# Substitutions in a minibinder against 2-dehydropantoate 2-reductase

Target, 2-dehydropantoate 2-reductase from Erysipelotrichaceae: MNKEKIETVLVCGRGAVGMTMGDLFDAHLPKGNFAFLCDPPRARRYAKKPVQFNGEPKTYPVLASDDPNGFKADLVLFACKAYSLDEAIEQARPFIDDQTIFMSAINGISSEDKLMEAFPNNPVIHTIAQNMDARYDPKAQILQFTTRGELVFGPAKEELTSQADRVQALFDACQIPYIRSQSILLDQYRKLMFNCGINQVCAAYQATYGDVAKNPVLNQIFRQAMEEARTVLAAMGEDPGRKSLENWCYKVGTFDPDSMPSMAQDVLHQRPVELELFSGTVVPKAHTLHIPVPVLEDLMDRIEKRVSEYSNL

Starting binder, 67 residues: MSVEEVLNELEKEGVPPAAAYIAKATLENPEKLIEQSEKLEVPEEFKEEKERILKSAKIVREMLKSR

Computed backbone of the complex, before any changes:
């Protein structure tokens, strides 16, 4: 017997996406129907200090992974870093049942495959987080955003249409900004093409959006990275399209010229990077398909070199 | 007419609008592009393109000085 409504929501990850969307779930769901999931040390720390949310102190429900307290999630949203996903999956297992819907706001195309492998009998609704301008300082517990962003989602298979309808009803009830996609896999491929270019060029060269839009050398590297990714993705079954590539070239010039995408920010702040989401996904597939991707390989090597310089202190 | 309006018009004519960003930046401040580009370590396949870009920006700089 399937529930008609999603009533309980668990968010795994308290980064920018997790916090901005979790805030809305908390504000609109009945008390006790929403929580963040984290390990026990984090649960204790979060209980002690409010988050400064655009200058306003807020506290949110938190569940420790070792204390489910009878909570069963109708929906789990993974909004953690890619390198934390395996741990987050194991933390979530006590909180789910065979009706639980899984969503992932993690960049790239691989996290939903991991969810389907870990939970083969549960629905997985493919998701993209986009158009967010938010910063979260976890030590200070300060979240600031100018744009909350939106979730693009849709059924990857016709059989999942009713589950996507249930997600849409939840998002309407919680005022989650969203777009219901008619072709979610194509939308993911288009975003992956863009991120193989912009995230990696900006991380490799410590460049801003303005640098990529206006410096012709960086612009050409960005274009070629996207063209290589497009070629591999087309051979995998979904061509993002040259028109989408040209649209991204235009759109990068409309972004804040002094801002950087997330991977470049991670390098700047000497944090781990999510390289596996971009070149780490596309390059192995290119090799299997015998498609040359020298720009993506070079970007991957440069980023790995930068990361090794601060990881090997 | 704004840069955005110009770029939209170029797209209607089938001209890549992103090329206009680069052209404008080169004319407004070629020295900035020269300084940025000289510092870039590029893949081998881009070294000739980098040299052409630097040469063009240096020519533009000299032409603007003579005005």
């Amino acid at each position: 017997m399937n529930k008609e409504k999603i009533e309980t929501v668990l968010v795994c990850g308290r980064g920018a996406v997790g916090m901005t969307m979790g805030d809305l779930f908390d504000a609109h769901l009945p008390k006790g129907n929403f929580a963040f999931l984290c390990d026990p040390p984090r649960a204790r720390r979060y209980a002690k200090k409010p988050v400064q949310f655009n200058g306003e102190p807020k506290t949110y429900p938190v569940l420790a992974s070792d204390d489910p307290n009878g909570f069963k999630a109708d929906l789990v949203l993974f909004a953690c870093k890619a390198y934390s996903l395996d741990e987050a999956i194991e933390q979530a297992r006590p909180f789910i049942d065979d009706q639980t819907i899984f969503m992932s706001a993690i960049n790239g195309i691989s996290s939903e495959d991991k969810l389907m492998e870990a939970f083969p009998n549960n629905p997985v609704i493919h998701t993209i987080a986009q158009n967010m301008d938010a910063r979260y300082d976890p030590k200070a517990q300060i979240l600031q955003f100018t744009t909350r962003g939106e979730l693009v989602f849709g059924p990857a298979k016709e059989e999942l249409t009713s589950q996507a309808d249930r997600v849409q009803a939840l998002f309407d009830a919680c005022q989650i900004p969203y777009i219901r996609s008619q072709s979610i896999l194509l939308d993911q491929y288009r975003k992956l093409m863009f991120n193989c270019g912009i995230n990696q060029v900006c991380a490799a060269y410590q460049a801003t959006y303005g640098d990529v839009a206006k410096n012709p050398v960086l612009n050409q590297i960005f274009r070629q990275a996207m063209e290589e990714a497009r070629t591999v993705l087309a051979a995998m079954g979904e061509d993002p399209g040259r028109k989408s590539l040209e649209n991204w070239c235009y759109k990068v010039g409309t972004f804040d010229p002094d801002s950087m995408p997330s991977m470049a920010q991670d390098v700047l702040h000497q944090r781990p990077v999510e390289l596996e989401l971009f070149s780490g996904t596309v390059v192995p597939k290119a090799h299997t398909l015998h498609i040359p991707v020298p720009v993506l390989e070079d970007l991957m090597d440069r980023i790995e070199k930068r990361v090794s310089e601060y990881s090997n202190l | 007419m704004s840069v955005e309006e110009v770029l939209n018009e170029l797209e209607k004519e089938g001209v890549p609008p992103a090329a206009a960003y680069i052209a404008k930046a080169t004319l407004e401040n070629p020295e900035k592009l020269i300084e940025q580009s000289e510092k870039l370590e590029v893949p081998e396949e881009f070294k000739e393109e980098k040299e052409r870009i630097l040469k063009s920006a240096k020519i533009v700089r000299e032409m603007l000085k003579s005005r």

The site was mostly helical. Target Tyr205, Pro216, Val217, Leu218, Ile221 and Val295 offered a nonpolar surface, flanked by polar Asn215, Gln220 and Arg302. Binder helices 3 and 4 and their connecting loop covered it, while helix 2 reached target Cys249 and Tyr250.

All structures and binding effects here were computed and would need experimental confirmation.

## E41M

In the binder loop, Glu41 hydrogen-bonded through its backbone to target Tyr205 and Arg302. After E41M, the binder was predicted to lose affinity relative to the start, which was retained.

The mutant could not be placed reliably on the target. Methionine has the same backbone, so those bonds alone did not explain the loss, but glutamate's negative charge may have helped near Arg302.

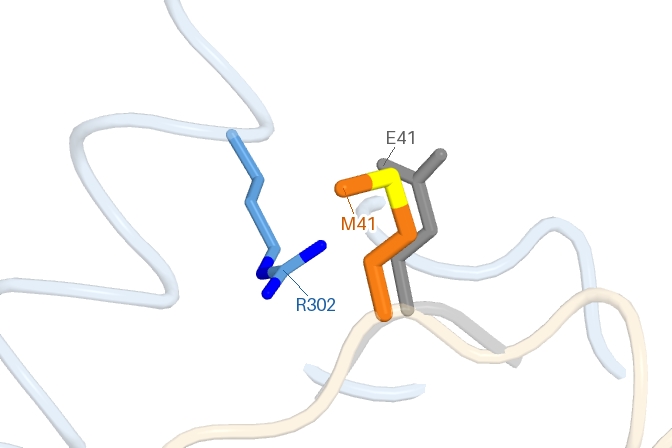
E41M beside target Arg302, with the old side chain gray, the new one orange and the target blue. Only one of the repeated predictions is pictured each time, with dashes for its possible hydrogen bonds; a bond that most other predictions lack is treated as absent in the text.

## L7F

Binder Leu7, in helix 1, rested against target Tyr250. All told, the L7F mutant was predicted to bind about as well as the start, and it was not kept.

Phe7 made no lasting target contact, and binder Pro17 also left Tyr250, while binder Leu33 gained target Asn215. The Leu7 contact therefore seemed dispensable.

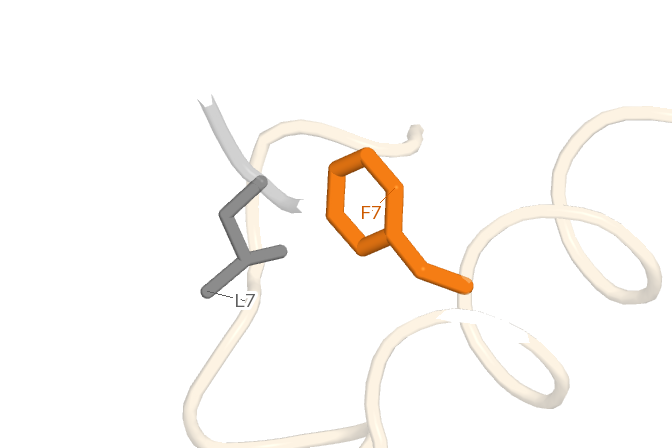
L7F, with the old binder overlaid on the new pose and no target residue near enough to draw.

## Y21I, E41Y and V42Y

Binder Tyr21, in helix 2, lay against target Tyr250 and Gly253. In the loop, Glu41 made its backbone bonds and Val42 grazed target Tyr205, Val217, Ile221 and Arg302. Computationally, this mutant bound unfavorably compared with the start and was dropped.

No dependable binding arrangement emerged. Lost aromatic packing, lost charge or a crowded loop could each have contributed.

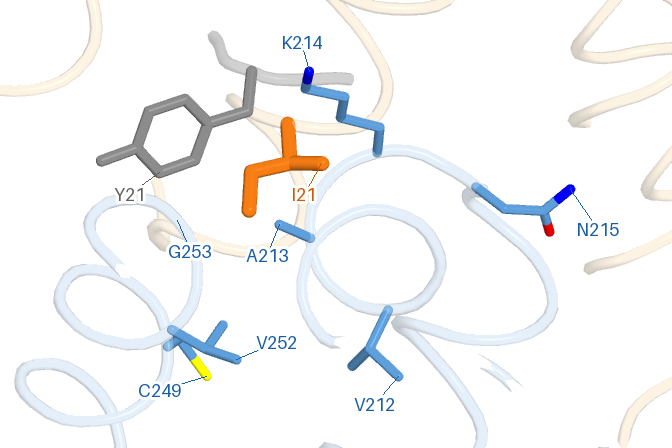
Y21I overlaid on the earlier pose, near target residues including Lys214, Cys249 and Gly253.

## A20I, T26I and E49R

Binder Ala20 and Thr26, in helix 2, had no consistent target contact, and Glu49, in helix 4, brushed target Gln220. Per the model, these substitutions probably boosted affinity, and the mutant became the best design so far.

Neither isoleucine engaged the target, and Arg49 still only brushed Gln220. Binder Tyr21 moved onto target Pro216 and Asn219 and hydrogen-bonded to the Ala213 backbone, while contacts with target Tyr250 disappeared. The benefit may have been indirect and could not be assigned to one substitution.

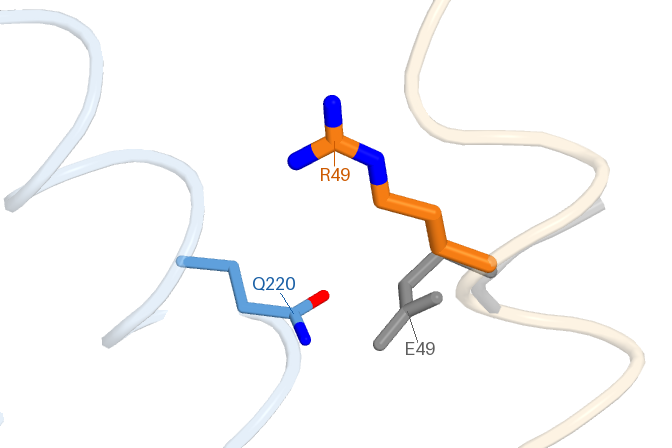
E49R beside target Gln220.

## L33G, Q36E and F46L

In binder helix 3, Leu33 touched target Pro216, and Gln36 hydrogen-bonded to target Asp211 and Asn215. Phe46, in helix 4, contacted target Gln220, Ile221, Gln224 and Val295. The predicted affinity of this mutant trailed that of the best design so far by a wide margin, so it was discarded.

Its placement was uncertain. Glycine can destabilize a helix, and glutamate might have repelled Asp211, but neither effect was separable from F46L.

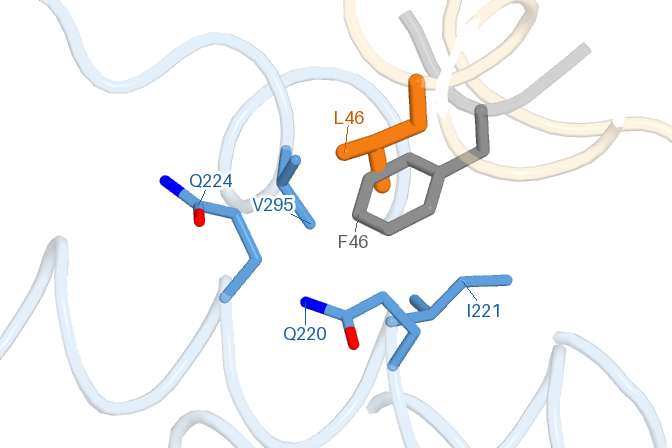
F46L among target Gln220, Ile221, Gln224 and Val295.

## F46I

Binder Phe46, lying against those same four target residues, was next changed alone. After F46I, the binder showed a predicted gain in affinity over the best design so far and replaced it.

Ile46 kept target Ile221, Gln224 and Val295 but released Gln220. Binder Tyr21 lost its recent contacts, while Pro17, Ala18 and Ile22 picked up target Tyr250, Cys249 and Asn219, respectively. The smaller, branched side chain may have let the binder settle better.

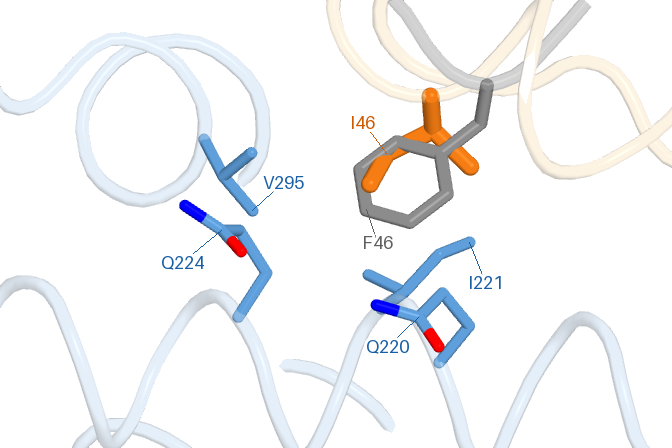
F46I with target Gln220, Ile221, Gln224 and Val295.

## I22H and Q36L

Binder Ile22, in helix 2, sat against target Pro216 and Asn219, while Gln36 now only skimmed target Asn215. All told, the mutant was predicted to bind far more weakly than the best design so far and was dropped.

His22 kept both partners, added target Gln220 and hydrogen-bonded to Asn219, while Leu36 remained marginal. However, helix 2 lost contacts with target Lys214, Cys249 and Tyr250. The polar ring may have displaced that helix, although Q36L could have shared the cost.

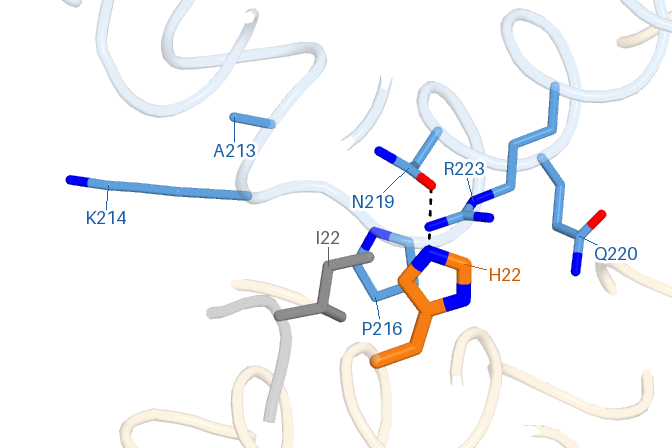
I22H near target residues including Pro216, Asn219 and Gln220.

## E41M with A20I, T26I, F46I and E49R in place

Binder Glu41 still bonded through its backbone to target Tyr205 and Arg302. Computationally, the binder carrying E41M bound very unfavorably compared with the best design so far and was not kept.

Again it had no reliable placement. Two losses from this substitution alone suggested that the glutamate side chain itself mattered.

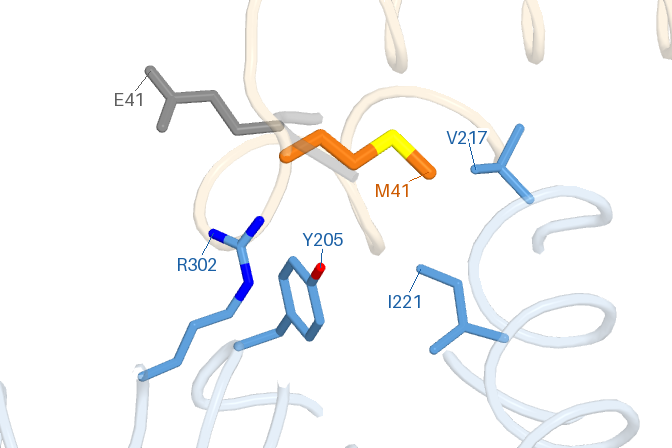
E41M overlaid on the earlier pose, with target Tyr205, Val217, Ile221 and Arg302.

## E41M and V42R

Next to the backbone bonds of binder Glu41, Val42 leaned on target Ile221. Per the model, this pair probably lowered affinity sharply, leaving the best design so far unchanged.

The bound arrangement was unresolved. Removing an acid and adding a base may have made the loop repel target Arg302, though E41M alone had already produced a large predicted loss.

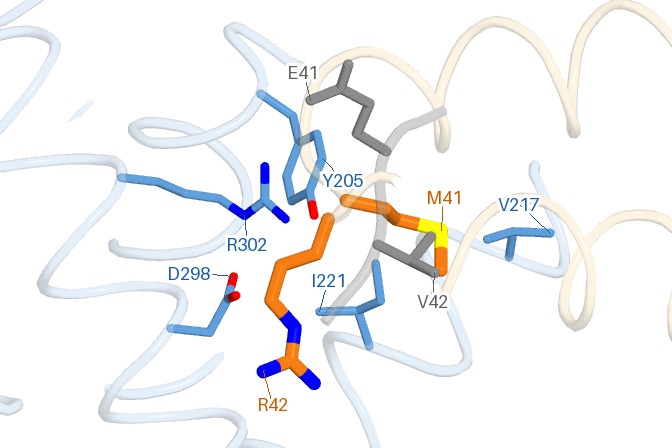
V42R and E41M overlaid on the earlier pose, near target residues including Ile221, Asp298 and Arg302.

## I46F, R49I and K50N

In binder helix 4, Ile46 contacted target Ile221, Gln224 and Val295, Arg49 now hydrogen-bonded to target Gln220, and Lys50 touched target Val217. The computed affinity of this mutant fell far below that of the best design so far, and it was discarded.

Phe46 regained Gln220 and Asn50 kept Val217, but Ile49 could not supply the side-chain hydrogen bond. Helix 2 also lost the contacts gained with F46I. Both effects plausibly contributed.

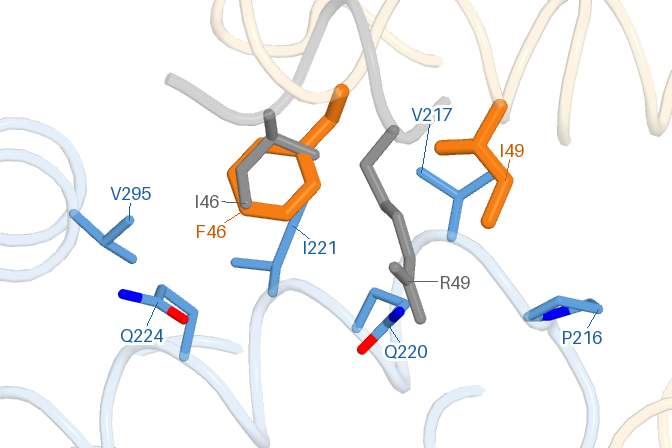
I46F and R49I near target residues including Val217, Gln220 and Ile221.

## I22L, Q36I and L40V

Binder Ile22 touched target Pro216 and Asn219, Gln36 skimmed target Asn215, and loop residue Leu40 nestled against target Tyr205, Val217 and Leu218. After these substitutions, the binder was predicted to lose affinity relative to the best design so far, which was retained.

The new side chains kept their partners, and binder Glu41 gained a salt bridge to target Arg302. Target Lys214 gained binder Leu22 but lost Ala25. These contacts did not explain the loss, though the shorter Val40 may have packed less snugly.

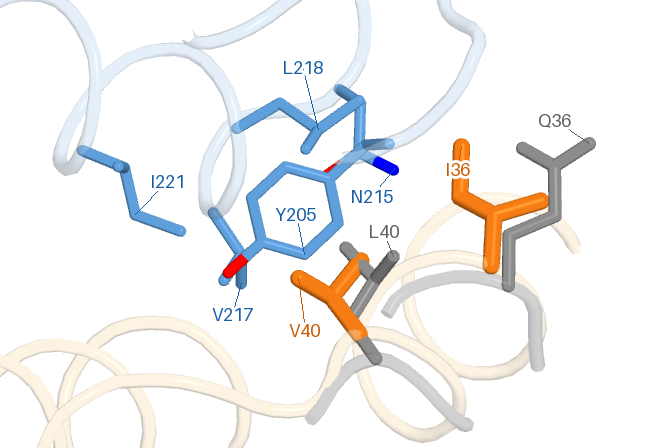
L40V and Q36I with target Tyr205, Asn215, Val217, Leu218 and Ile221.

## I46F and R49E

Binder Ile46 lay against target Ile221, Gln224 and Val295, and Arg49 bonded to target Gln220. All told, this mutant was modelled as binding much more weakly than the best design so far and was dropped.

Glu49 touched Gln220 without a hydrogen bond, Phe46 missed Val295, and binder Pro43 lost Ile221 and Val295. The ring may have disturbed nearby packing, but its effect was not isolated.

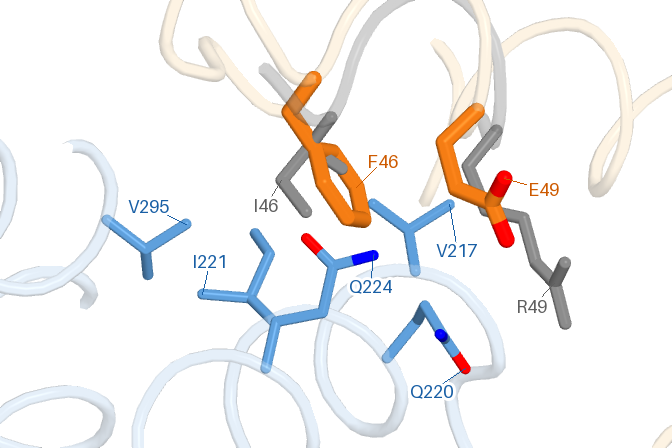
I46F and R49E with target Val217, Gln220, Ile221, Gln224 and Val295.

## A57L and M63L

Binder Ala57 and Met63, in helix 4, made no persistent target contact. Computationally, the binder carrying both leucines bound favorably compared with the best design so far and replaced it.

Leu57 reached target Pro216, while Leu63 stayed off the interface. Binder Leu33 gained target Asn215 and Pro216, and Tyr21 gained target Gly253. Better nonpolar coverage of the proline was a likely reason, although neither substitution was tested alone.

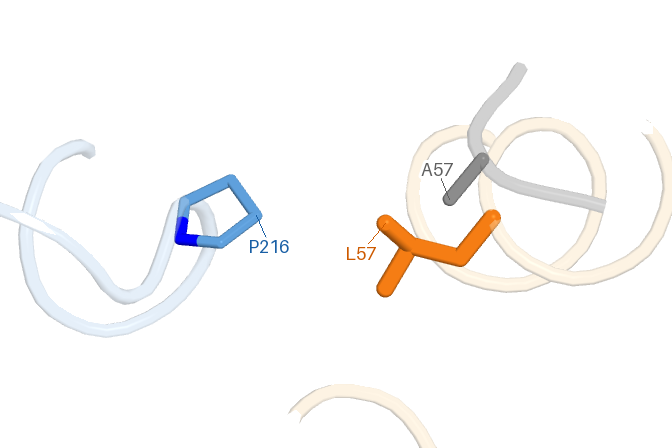
A57L beside target Pro216.

## V42A

Binder Val42 touched target Ile221 and bonded through its backbone to target Arg302. Per the model, V42A probably left affinity about the same, and it was not carried forward.

Ala42 only grazed target Tyr205 and Arg302, suggesting that the valine's contacts contributed little.

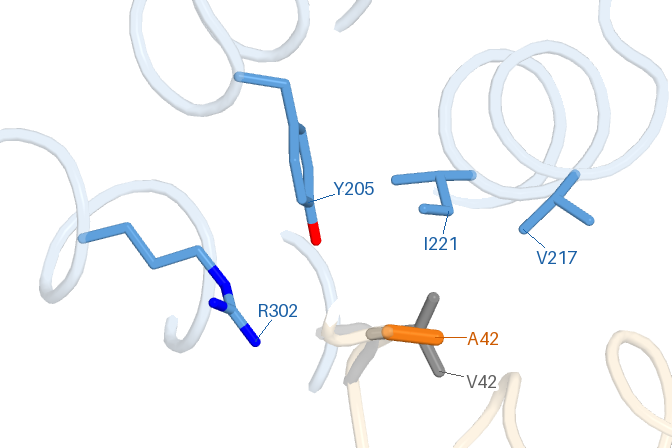
V42A with target Tyr205, Val217, Ile221 and Arg302.

## The final design

The overall best design carried A20I, T26I, F46I, E49R, A57L and M63L. It was predicted to bind far better than the start, with a confidently modelled interface.

Final binder: MSVEEVLNELEKEGVPPAAIYIAKAILENPEKLIEQSEKLEVPEEIKERKERILKSLKIVRELLKSR

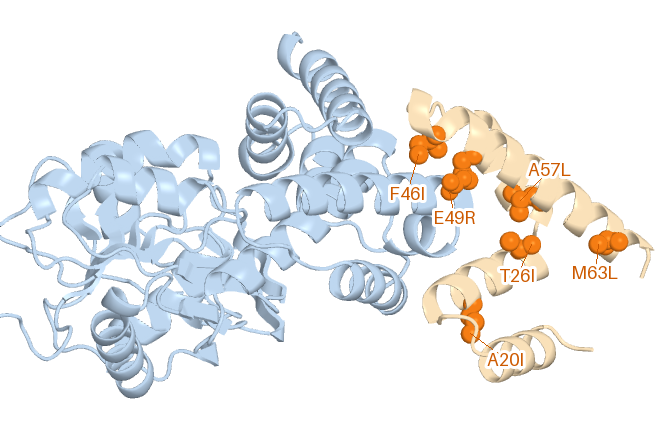
The final complex, with the target pale blue, the binder pale orange and the side chains that differ from the start as orange spheres.

## What this target wants

The predictions favored aliphatic side chains over the target's nonpolar surface: binder Ile22, Leu33, Ile53 and Leu57 around target Pro216, binder Leu40 against target Tyr205, Val217 and Leu218, and binder Ile46 against target Ile221 and Val295. Isoleucine over phenylalanine at position 46 was the only gain traced to a single substitution.

At the polar edges, they favored binder Glu41 near target Arg302, and hydrogen bonds from binder Arg49 to target Gln220 and from binder Gln36 and Ser37 to target Asn215. Ser37 and Ile53 were never varied. The binder tolerated Phe7 and Ala42.

The clearest thing to avoid was replacing binder Glu41. Combinations that put histidine at 22, glycine at 33 or valine at 40, or that restored Phe46 while removing Arg49, were also disfavored, although their individual costs remained unknown.